A phenylalanine, set among charged residues on a helix, marks this site on a TetR/AcrR family transcriptional regulator from Actinomycetes.

Target sequence: MARLTRVESQARTRELLIATARQLFLRDGYHATSLEKVAEAAGFSKGAVYSNFGTKDELCQTVIEAVRAEQVQAIMDAFLGDGSDEDRLAVFESWAERTIGDPGWTLLEAEFAIHAARRDPELRGKVATGGRGWVGALRFLLEEEARRRDLTLPLPAEELADALLSLGVGLGLRRAVDPALSPHALTDMIRLLLDLAPRGDRGDQGDRRPPVRPPARPRRDR

The starting binder, an 89-residue minibinder: DAKKELEELLREAFEVARDPSLSDEEKLKEAEKLFKKFIELYKKFKKKKKKGGDGDDDDLEAFFMYVPQIMMAARKRVLRREARERRRR

Structure prediction before any mutation:
């Protein structure tokens, strides 16, 4: 009856373990969740969990990366959606409002970051690398949105993406403790950024010209 | 270099996903073709990294995990549109 190969059966088991671990980590946090609890909740033996994951850290990192991939998908859905630039921004803002400060995710991400920072230099490196991959994805999306709007970003896209992510993390932690705080600081900053960005389509504005173009500032672009 | 080639491929995938002159079937066909190019590029990258990668290669590899979501956006739009139309019926 079971015609699955060992590889296919193990992949199915791994997927179920990750889904179960995600629920427990988001509900209970990193420290309160054990591989034993994950195995029990998923209906597998302790041995099945250990054969699929070497450590709780590996499993938790996998869960964090899965959640981040879903966040990339949600942002893509907003930017590829139908409608005006304002309609698409509104979809993104609604998603951000629901997501920034969500206690399960916010507290898990912070707890694991603190754990990695304090206890294990090798884990810390892996977490940092994963974070830079995440920033790279956000940087790409920011550049595509600016290009779609024919805007020139006022700072390098990676720096802006990193700053916006940092603001979201900080705002999220504050909102996880104080849900009455407004979620709008991030989206207001994004709107300000878009308003300040120079347009690249000066041709449509050319008959109101010509101001002399000042030279590029030599400040941080060196 | 692999990073530059990857980013151009992703930009092309984004342009396909948003091109109003392409039918849904054309978008799906182009997205699959671009994904095959991504697989070939990734194989080259892994081969070069094995020979002598550095920290920038580790960062690029971490970025690769998000690429399927970006490259397959056209397919996901078509599937969501088809699901919406089924609910209307």
């Amino acid at each position: 009856m079971a015609r699955l190969t060992r590889v296919e059966s193990q992949a199915r088991t791994r997927e179920l373990l990750i889904a179960t671990a995600r629920q427990l980590f988001l509900r209970d946090g990193y420290h309160a969740t054990s591989l034993e609890k994950v195995a029990e909740a998923a209906g597998f033996s302790k041995g099945a969990v250990y054969s699929n994951f070497g450590t709780k850290d590996e499993l938790c990192q996998t869960v964090i990366e899965a959640v981040r991939a879903e966040q990339v998908q949600a942002i893509m859905d907003a930017f590829l959606g139908d409608g005006s630039d304002e309609d698409r921004l509104a979809v993104f803002e609604s998603w951000a409002e629901r997501t920034i400060g969500d206690p399960g995710w916010t507290l898990l991400e912070a707890e694991f970051a603190i754990h990695a920072a304090r206890r294990d230099p090798e884990l810390r490196g892996k977490v940092a690398t994963g974070g830079r991959g995440w920033v790279g994805a956000l940087r790409f999306l920011l550049e595509e949105e600016a290009r779609r709007r024919d805007l020139t970003l006022p700072l390098p896209a990676e720096e802006l993406a990193d700053a916006l992510l940092s603001l979201g993390v900080g705002l999220g932690l504050r909102r996880a403790v104080d849900p009455a705080l407004s979620p709008h600081a991030l989206t207001d900053m994004i709107r300000l950024l878009l308003d300040l960005a120079p347009r690249g389509d000066r041709g449509d504005q050319g008959d109101r010209r010509p101001p002399v173009r000042p030279p590029a500032r030599p400040r941080r672009d060196r | 270099d692999a990073k530059k080639e990857l980013e151009e491929l992703l930009r092309e995938a984004f342009e396909v996903a948003r091109d109003p002159s392409l039918s849904d079937e054309e978008k799906l066909k182009e997205a699959e073709k671009l994904f095959k190019k991504f697989i070939e590029l990734y194989k080259k990258f892994k081969k070069k990294k094995k020979k002598g990668g550095d920290g920038d290669d580790d960062d690029l590899e971490a970025f690769f995990m998000y690429v399927p979501q970006i490259m397959m956006a056209a397919r996901k739009r078509v599937l969501r549109r088809e699901a919406r139309e089924r609910r209307r019926r």

All structures here are computer models, and every binding outcome is predicted from them rather than measured. The binder lays helices 1 and 3 against the site around target Phe140. Substitutions are always in the binder, and each trial builds on the running best, initially the starting design.

## Trial 1

Problem: With Arg11 to Glu, Met65 to Phe, Ile70 to Val and Arg80 to Gln, predicted binding stays about equal. True or false?

Solution: False; it is worse, and no reliable pose emerges. Arg11 and Arg80 form salt bridges with target Glu144 and Asp77, which neither replacement can do. Valine also shortens the side chain lying against target Met76 and Phe140.

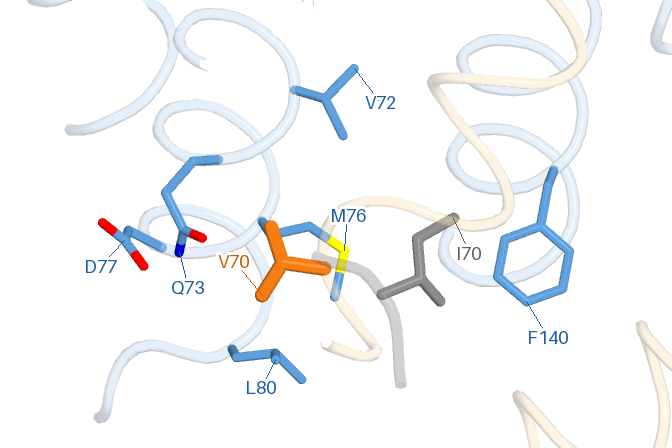
Ile70 to Val, overlaid on the earlier pose near target Met76 and Phe140, with the old side chain gray, the new orange and target residues blue. The close-ups each come from a single predicted structure, whose polar contacts are dashed; some don't hold up in repeat predictions, and the text doesn't count them.

## Trial 2

Problem: After Gln69 to Glu and Met72 to Leu, does the binder bind more or less avidly?

Solution: Less avidly, the prediction suggests, with placement uncertain. Gln69 rests on target Ala69 and Met72 has no lasting contact, which does little to explain the decline.

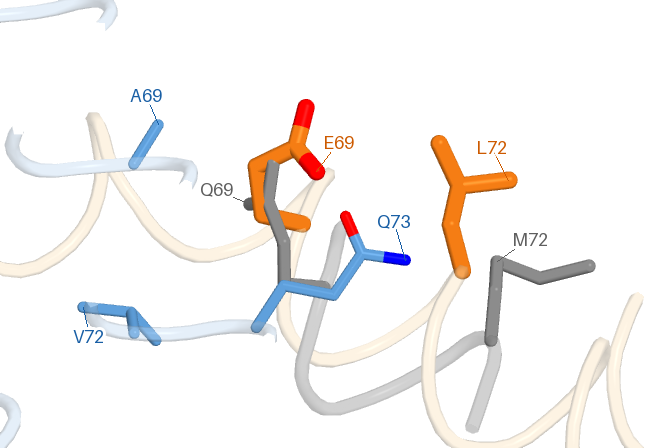
Gln69 to Glu and Met72 to Leu near target Ala69, Val72 and Gln73.

## Trial 3

Problem: I can only afford improvements. Does combining Asp58 to Gly, Phe63 to Tyr, Tyr66 to Leu and Arg77 to Lys qualify?

Solution: It doesn't; predicted binding is flat, so the starting design stays. Leu66 trades tyrosine's broad patch, including target Arg68 and Trp134, for target Met76 and Phe140. Tyr63 only grazes target Arg139, and Lys77 loses the salt bridge to target Asp82. New packing by binder Phe14 on target Leu141 may partly compensate.

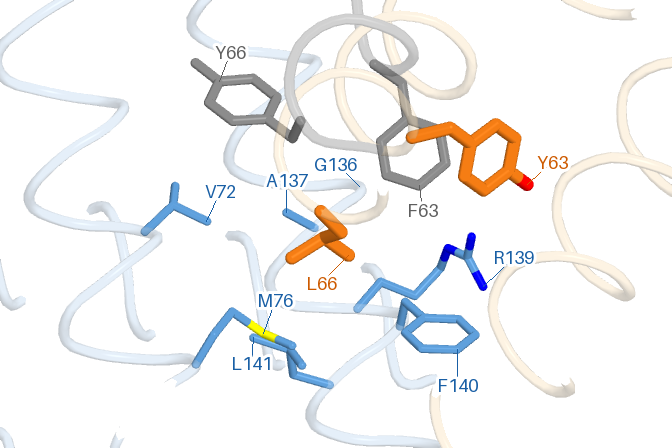
Tyr66 to Leu and Phe63 to Tyr near target Met76, Ala137, Arg139 and Phe140.

## Trial 4

Problem: Asp59 to Asn with Ala62 to Trp leaves predicted binding about equal. True or false?

Solution: False; it falls, and the pose is unresolved. Asparagine lacks the charge that pairs Asp59 with target Arg132, and tryptophan may crowd target Thr129, where alanine fits.

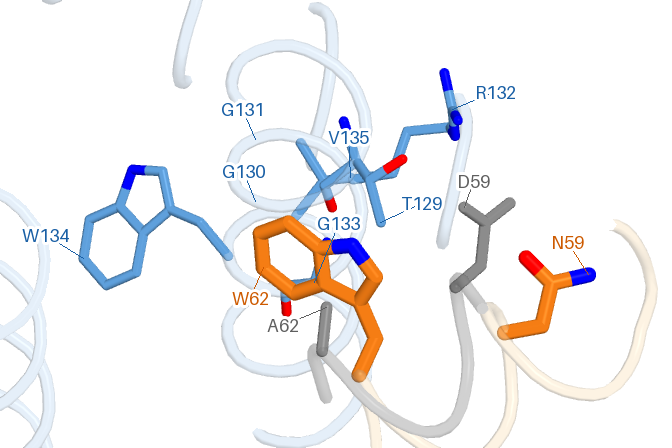
Ala62 to Trp and Asp59 to Asn, overlaid on the earlier pose near target Thr129 and Arg132.

## Trial 5

Problem: Do Glu7 to Arg, Arg11 to Tyr, Phe14 to His and Tyr66 to Phe make binding more or less avid?

Solution: Less avid in the model, which finds no dependable arrangement. Arg7 would face target Arg139 with a like charge, Tyr11 cannot keep the salt bridge, and polar histidine probably suits target Met76 and Leu80 less than phenylalanine does.

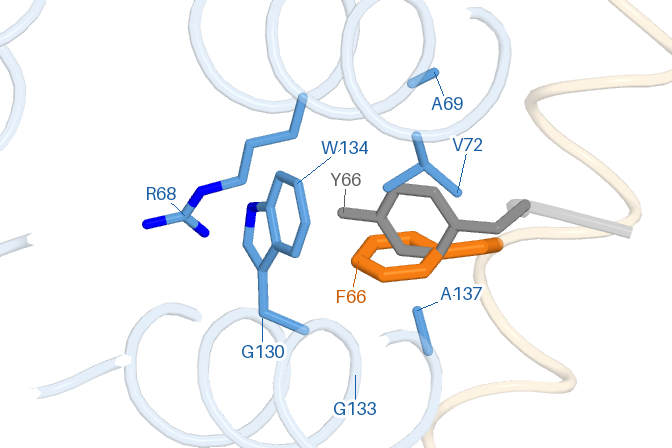
Tyr66 to Phe near target Arg68, Trp134 and Ala137.

## Trial 6

Problem: My budget covers only gains. Does a variant with Glu7 to Gln, Arg11 to Glu, Glu15 to Leu and Tyr66 to Ala qualify?

Solution: It doesn't; predicted binding drops, without a trustworthy pose. The helix 1 substitutions remove the charges pairing with target Arg139, Glu144 and Arg147, while alanine gives up the ring lying against target Trp134.

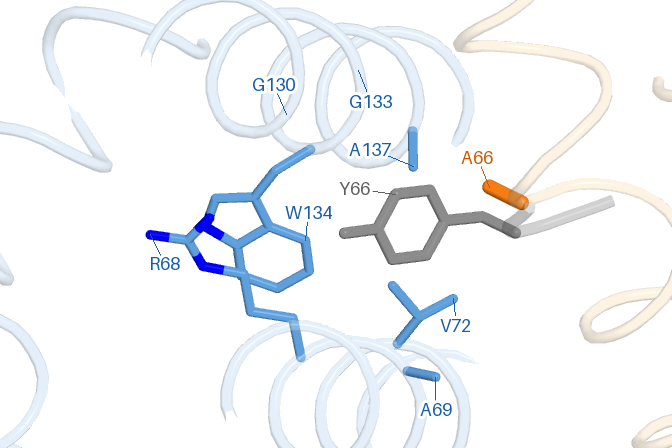
Tyr66 to Ala, overlaid on the earlier pose near target Arg68 and Trp134.

## Trial 7

Problem: With Phe14 to Leu and Tyr66 to Arg, predicted binding matches the running best. True or false?

Solution: False; it is weaker, and placement is uncertain. Leucine offers less surface to target Met76 and Leu80, and arginine brings a charge to a largely nonpolar patch beside target Arg68. Either could be responsible.

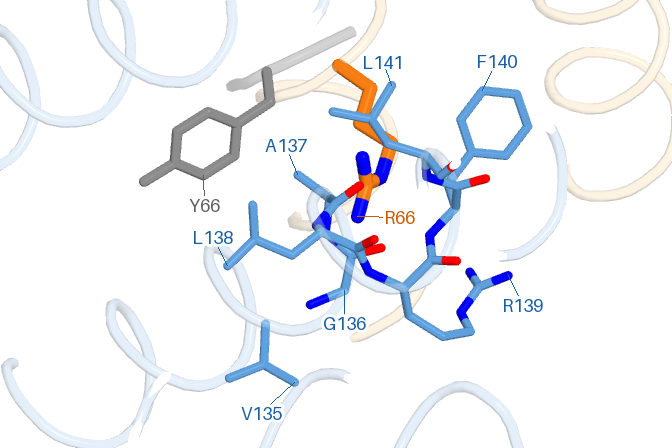
Tyr66 to Arg, overlaid on the earlier pose with target Ala137, Arg139 and Phe140.

## Trial 8

Problem: After Glu7 to Asp, Met65 to Phe, Ala73 to Gly and Arg81 to Lys, is binding more or less avid?

Solution: More avid, by prediction, and this becomes the running best. Asp7 keeps the salt bridge to target Arg139, Phe65 still rests on target Glu65, Gly73 brushes target Gln73 and Met76, and Lys81 has no lasting partner. Such similar contacts leave the gain unexplained.

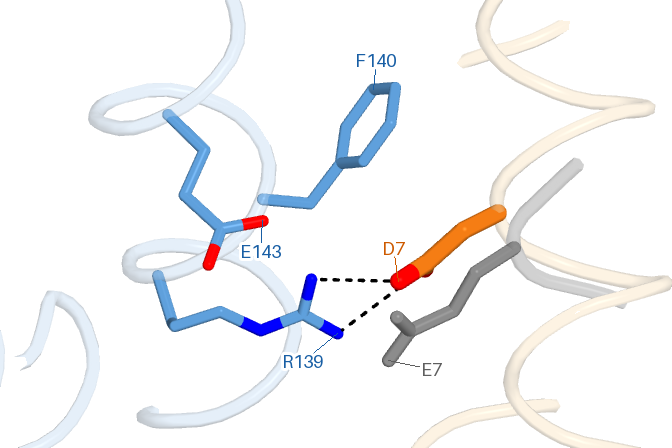
Glu7 to Asp near target Arg139, Phe140 and Glu143.

## Trial 9

Problem: I can fund only better binders. Does Phe63 to Ser with Lys76 to Tyr qualify?

Solution: It doesn't; predicted binding falls sharply, and no pose is convincing. Phe63 covers target Gly136 and Ala137, small residues that leave room for a ring, which serine probably cannot fill. Lys76 only brushes target Gln73, though tyrosine there may also hurt.

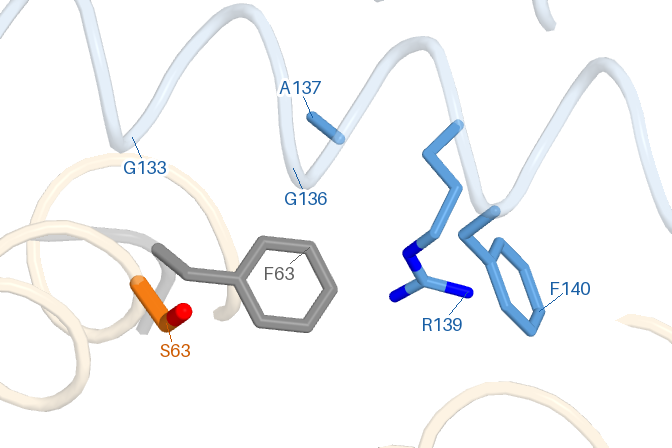
Phe63 to Ser near target Gly136 and Ala137.

## Trial 10

Problem: Asp58 to Glu, Gly73 to Ile, Lys76 to Glu and Arg80 to Ile leave predicted binding about equal. True or false?

Solution: False; it is far worse, with the pose unresolved. Isoleucine may be too bulky where Gly73 approaches target Gln73 and Met76, and Ile80 cannot keep the salt bridge to target Asp77.

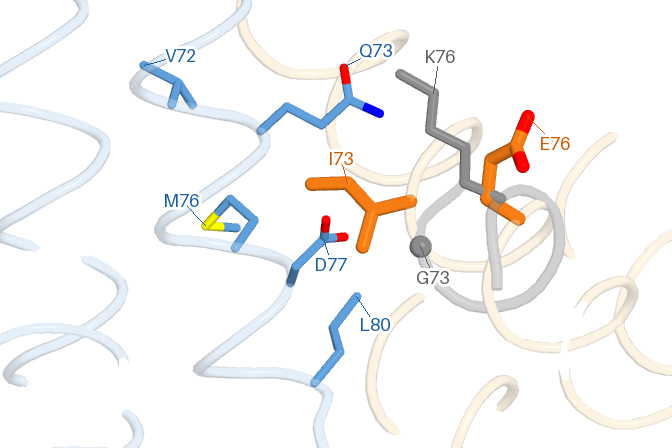
Gly73 to Ile and Lys76 to Glu near target Gln73, Met76 and Asp77.

## Trial 11

Problem: Do Ala17 to Ser, Asp59 to Val, Gly73 to Asn and Lys76 to Leu make binding more or less avid?

Solution: Much less avid, the model suggests, offering no reliable pose. Valine cannot pair with target Arg132 as Asp59 does, and position 73 again gains bulk close to the target.

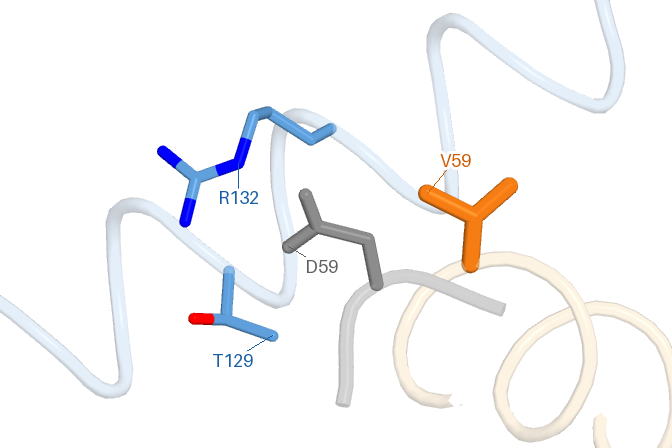
Asp59 to Val, overlaid on the earlier pose near target Thr129 and Arg132.

## Trial 12

Problem: Only improvements fit my budget. Does Asp59 to Asn with Phe63 to Thr qualify?

Solution: It doesn't; predicted binding drops steeply, and placement is doubtful. The charge facing target Arg132 and the ring over target Gly136 and Ala137 go together, so their effects cannot be separated.

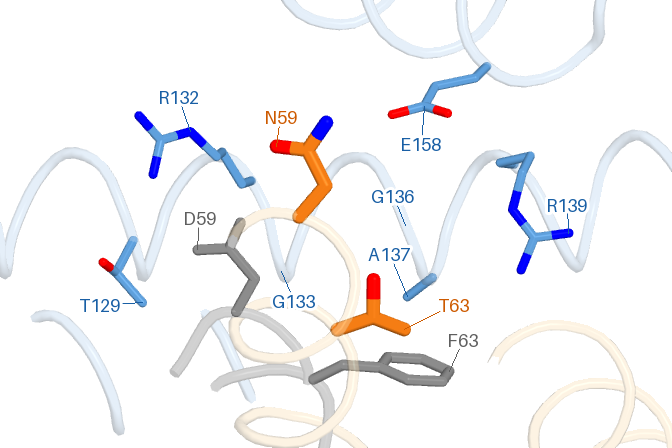
Phe63 to Thr and Asp59 to Asn near target Arg132, Gly136 and Ala137.

## Trial 13

Problem: With Ile39 to Asp and Phe63 to Tyr, predicted binding stays about equal. True or false?

Solution: False; it is far better, and both substitutions carry forward. Tyr63 keeps the packing on target Gly136 and Ala137, and its hydroxyl can supply the new hydrogen bond to target Arg139. Both are missing in trial 3, where binder Tyr66 is also replaced. Position 39, on helix 2, has no steady target contact, so tyrosine is the likelier cause, though it is never tested alone.

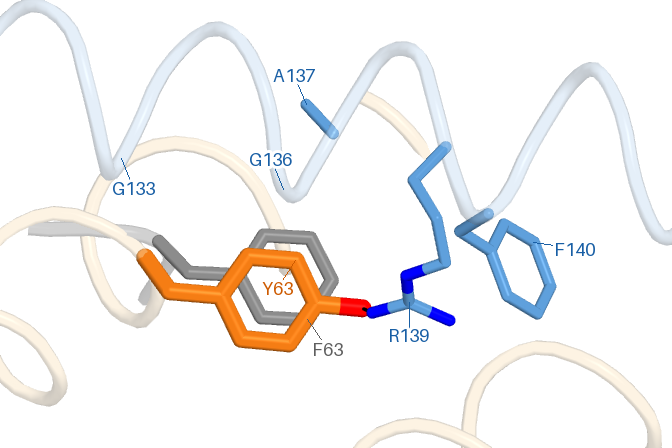
Phe63 to Tyr near target Gly136, Ala137 and Arg139.

## Trial 14

Problem: After Asp7 to Glu, Ala17 to Ile, Phe65 to Val and Tyr66 to Phe, is binding more or less avid?

Solution: Less avid, as modelled. Glu7 keeps its salt bridge but leaves target Phe140. Val65 loses target Glu65 and Ala69, and Phe66 loses target Arg68 and Trp134, both now touching target Gly133. The lost packing seems to outweigh a new salt bridge from binder Asp58 to target Arg132.

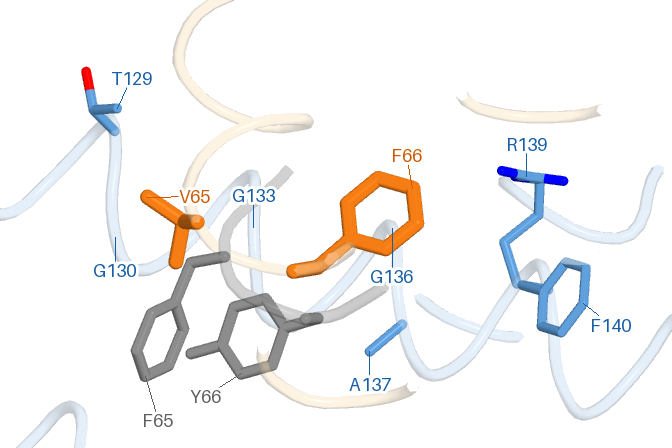
Tyr66 to Phe and Phe65 to Val near target Gly133, Gly136 and Ala137.

## Trial 15

Problem: I can pay only for gains. Does combining Lys43 to Ala, Glu61 to Asp, Gln69 to Glu and Arg77 to His qualify?

Solution: It qualifies; predicted binding rises, giving a new running best. His77 gives up the salt bridge to target Asp82 but hydrogen-bonds to target Asp77 and still packs on target Leu80. Glu69 hydrogen-bonds to target Gln73 through its side chain rather than its backbone, and binder Lys76 bonds there too. Positions 43 and 61 make no steady contact. Glu69 also appears in the weaker trial 2 variant, so its value may depend on its neighbours.

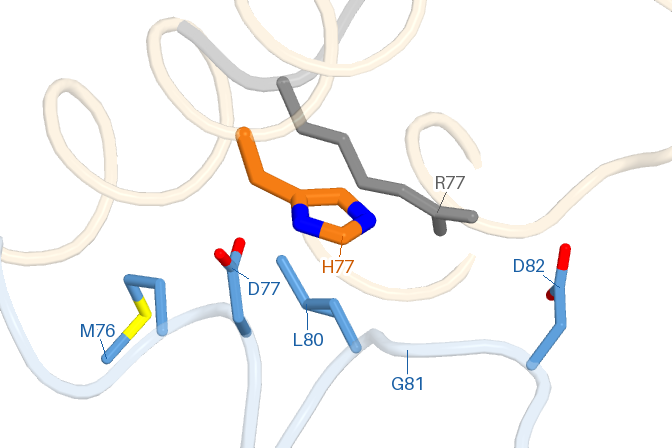
Arg77 to His near target Asp77, Leu80 and Asp82.

## Trial 16

Problem: Asp7 to Met, Ala62 to Asp, Gly73 to Val and Lys81 to Met leave predicted binding about equal. True or false?

Solution: False; it is far worse. Asp62 gains a salt bridge to target Arg132, but the methionines forfeit those to target Arg139 and Asp82. Val73 presses on target Gln73, Met76 and Asp77, perhaps wedging the helices apart, and binder Phe14 loses target Leu141 and Glu144.

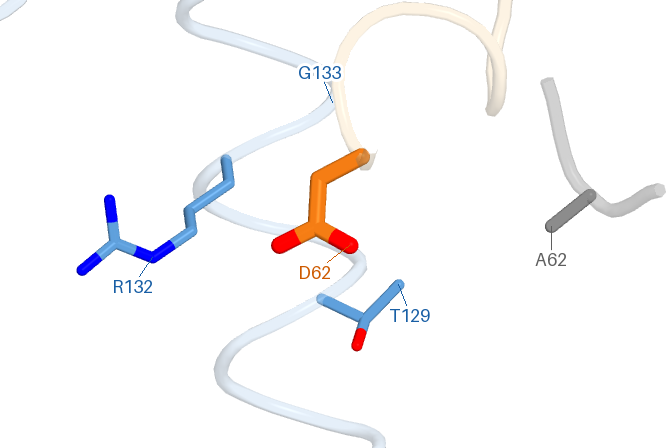
Ala62 to Asp near target Thr129 and Arg132, with the old binder overlaid on the new pose.

## Trial 17

Problem: After Lys3 to Glu and Glu15 to Asp, is binding more or less avid?

Solution: Much less avid, by prediction. Glu3 removes a like charge near target Arg139, while Asp15 pairs with target Arg147 but sits near acidic target Glu144. Binder Asp7, Phe14 and Ala17 lose packing on target Phe140, Phe79 and Leu80 respectively, suggesting that helix 1 shifts.

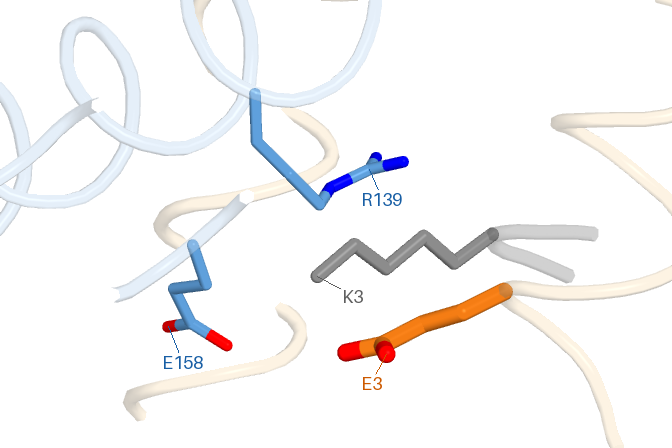
Lys3 to Glu with target Arg139 and Glu158.

## Trial 18

Problem: My budget is for improvements alone. Does a variant with Lys3 to Asp, Arg11 to Phe, Ile70 to Leu and Ala74 to Met qualify?

Solution: It doesn't; predicted binding falls steeply, with no dependable pose. Phe11 cannot form a salt bridge to target Glu144. Leu70 reshapes the side chain against target Val72 and Ala137, and Met74 may crowd target Met76 and Leu80.

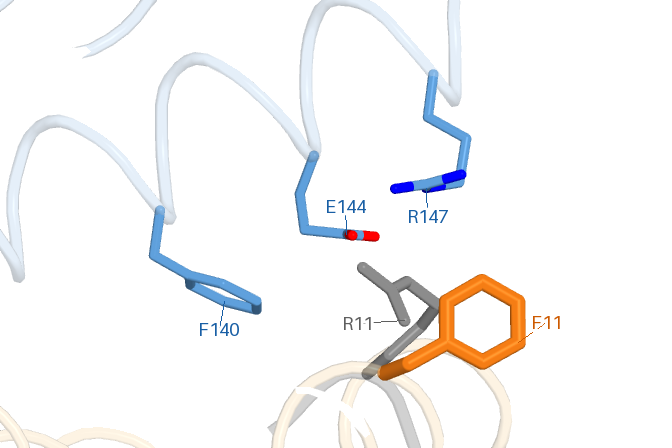
Arg11 to Phe, overlaid on the earlier pose near target Glu144 and Arg147.

## What the target wants

The best design comes from trial 15 and also carries the substitutions of trials 8 and 13. It is predicted to bind far better than the start, with a confidently modelled interface.

Final sequence: DAKKELDELLREAFEVARDPSLSDEEKLKEAEKLFKKFDELYAKFKKKKKKGGDGDDDDLDAYFFYVPEIMMGARKHVLRKEARERRRR

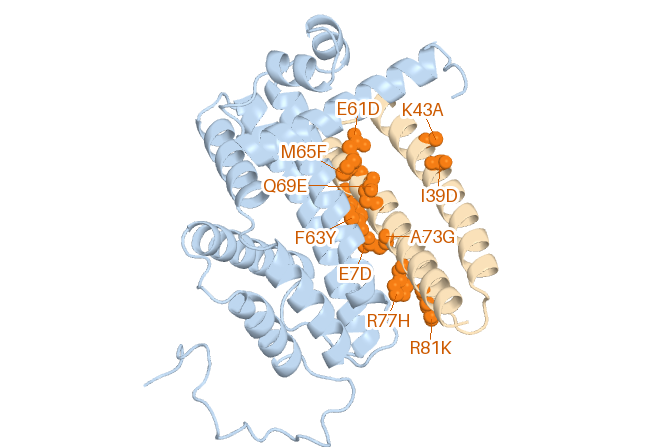
The final complex, with the target pale blue, the binder pale orange and side chains that differ from the start as orange spheres.

The predictions favor a nonpolar, largely aromatic centre. Binder Leu10 covers target Phe140, while Phe14 reaches from there to target Met76 and Leu80. Tyr63 lies over target Gly136 and Ala137 and bonds to target Arg139. Phe65 rests on target Glu65 and Ala69, Tyr66 on target Arg68 and Trp134, and Ile70 on target Val72.

Around this centre, they favor complementary charges: binder Asp7 and Asp59 facing target Arg139 and Arg132, and binder Arg11, Arg80 and Lys81 facing target Glu144, Asp77 and Asp82. Binder Glu69 and Lys76 add hydrogen bonds to target Gln73, and His77 to target Asp77.

They disfavor stripping charge from binder positions 7, 11, 59 or 80, small polar residues at 63, bulk at 62 or 73, and acids at 3. Because every trial combines substitutions, these preferences for individual positions remain inferences.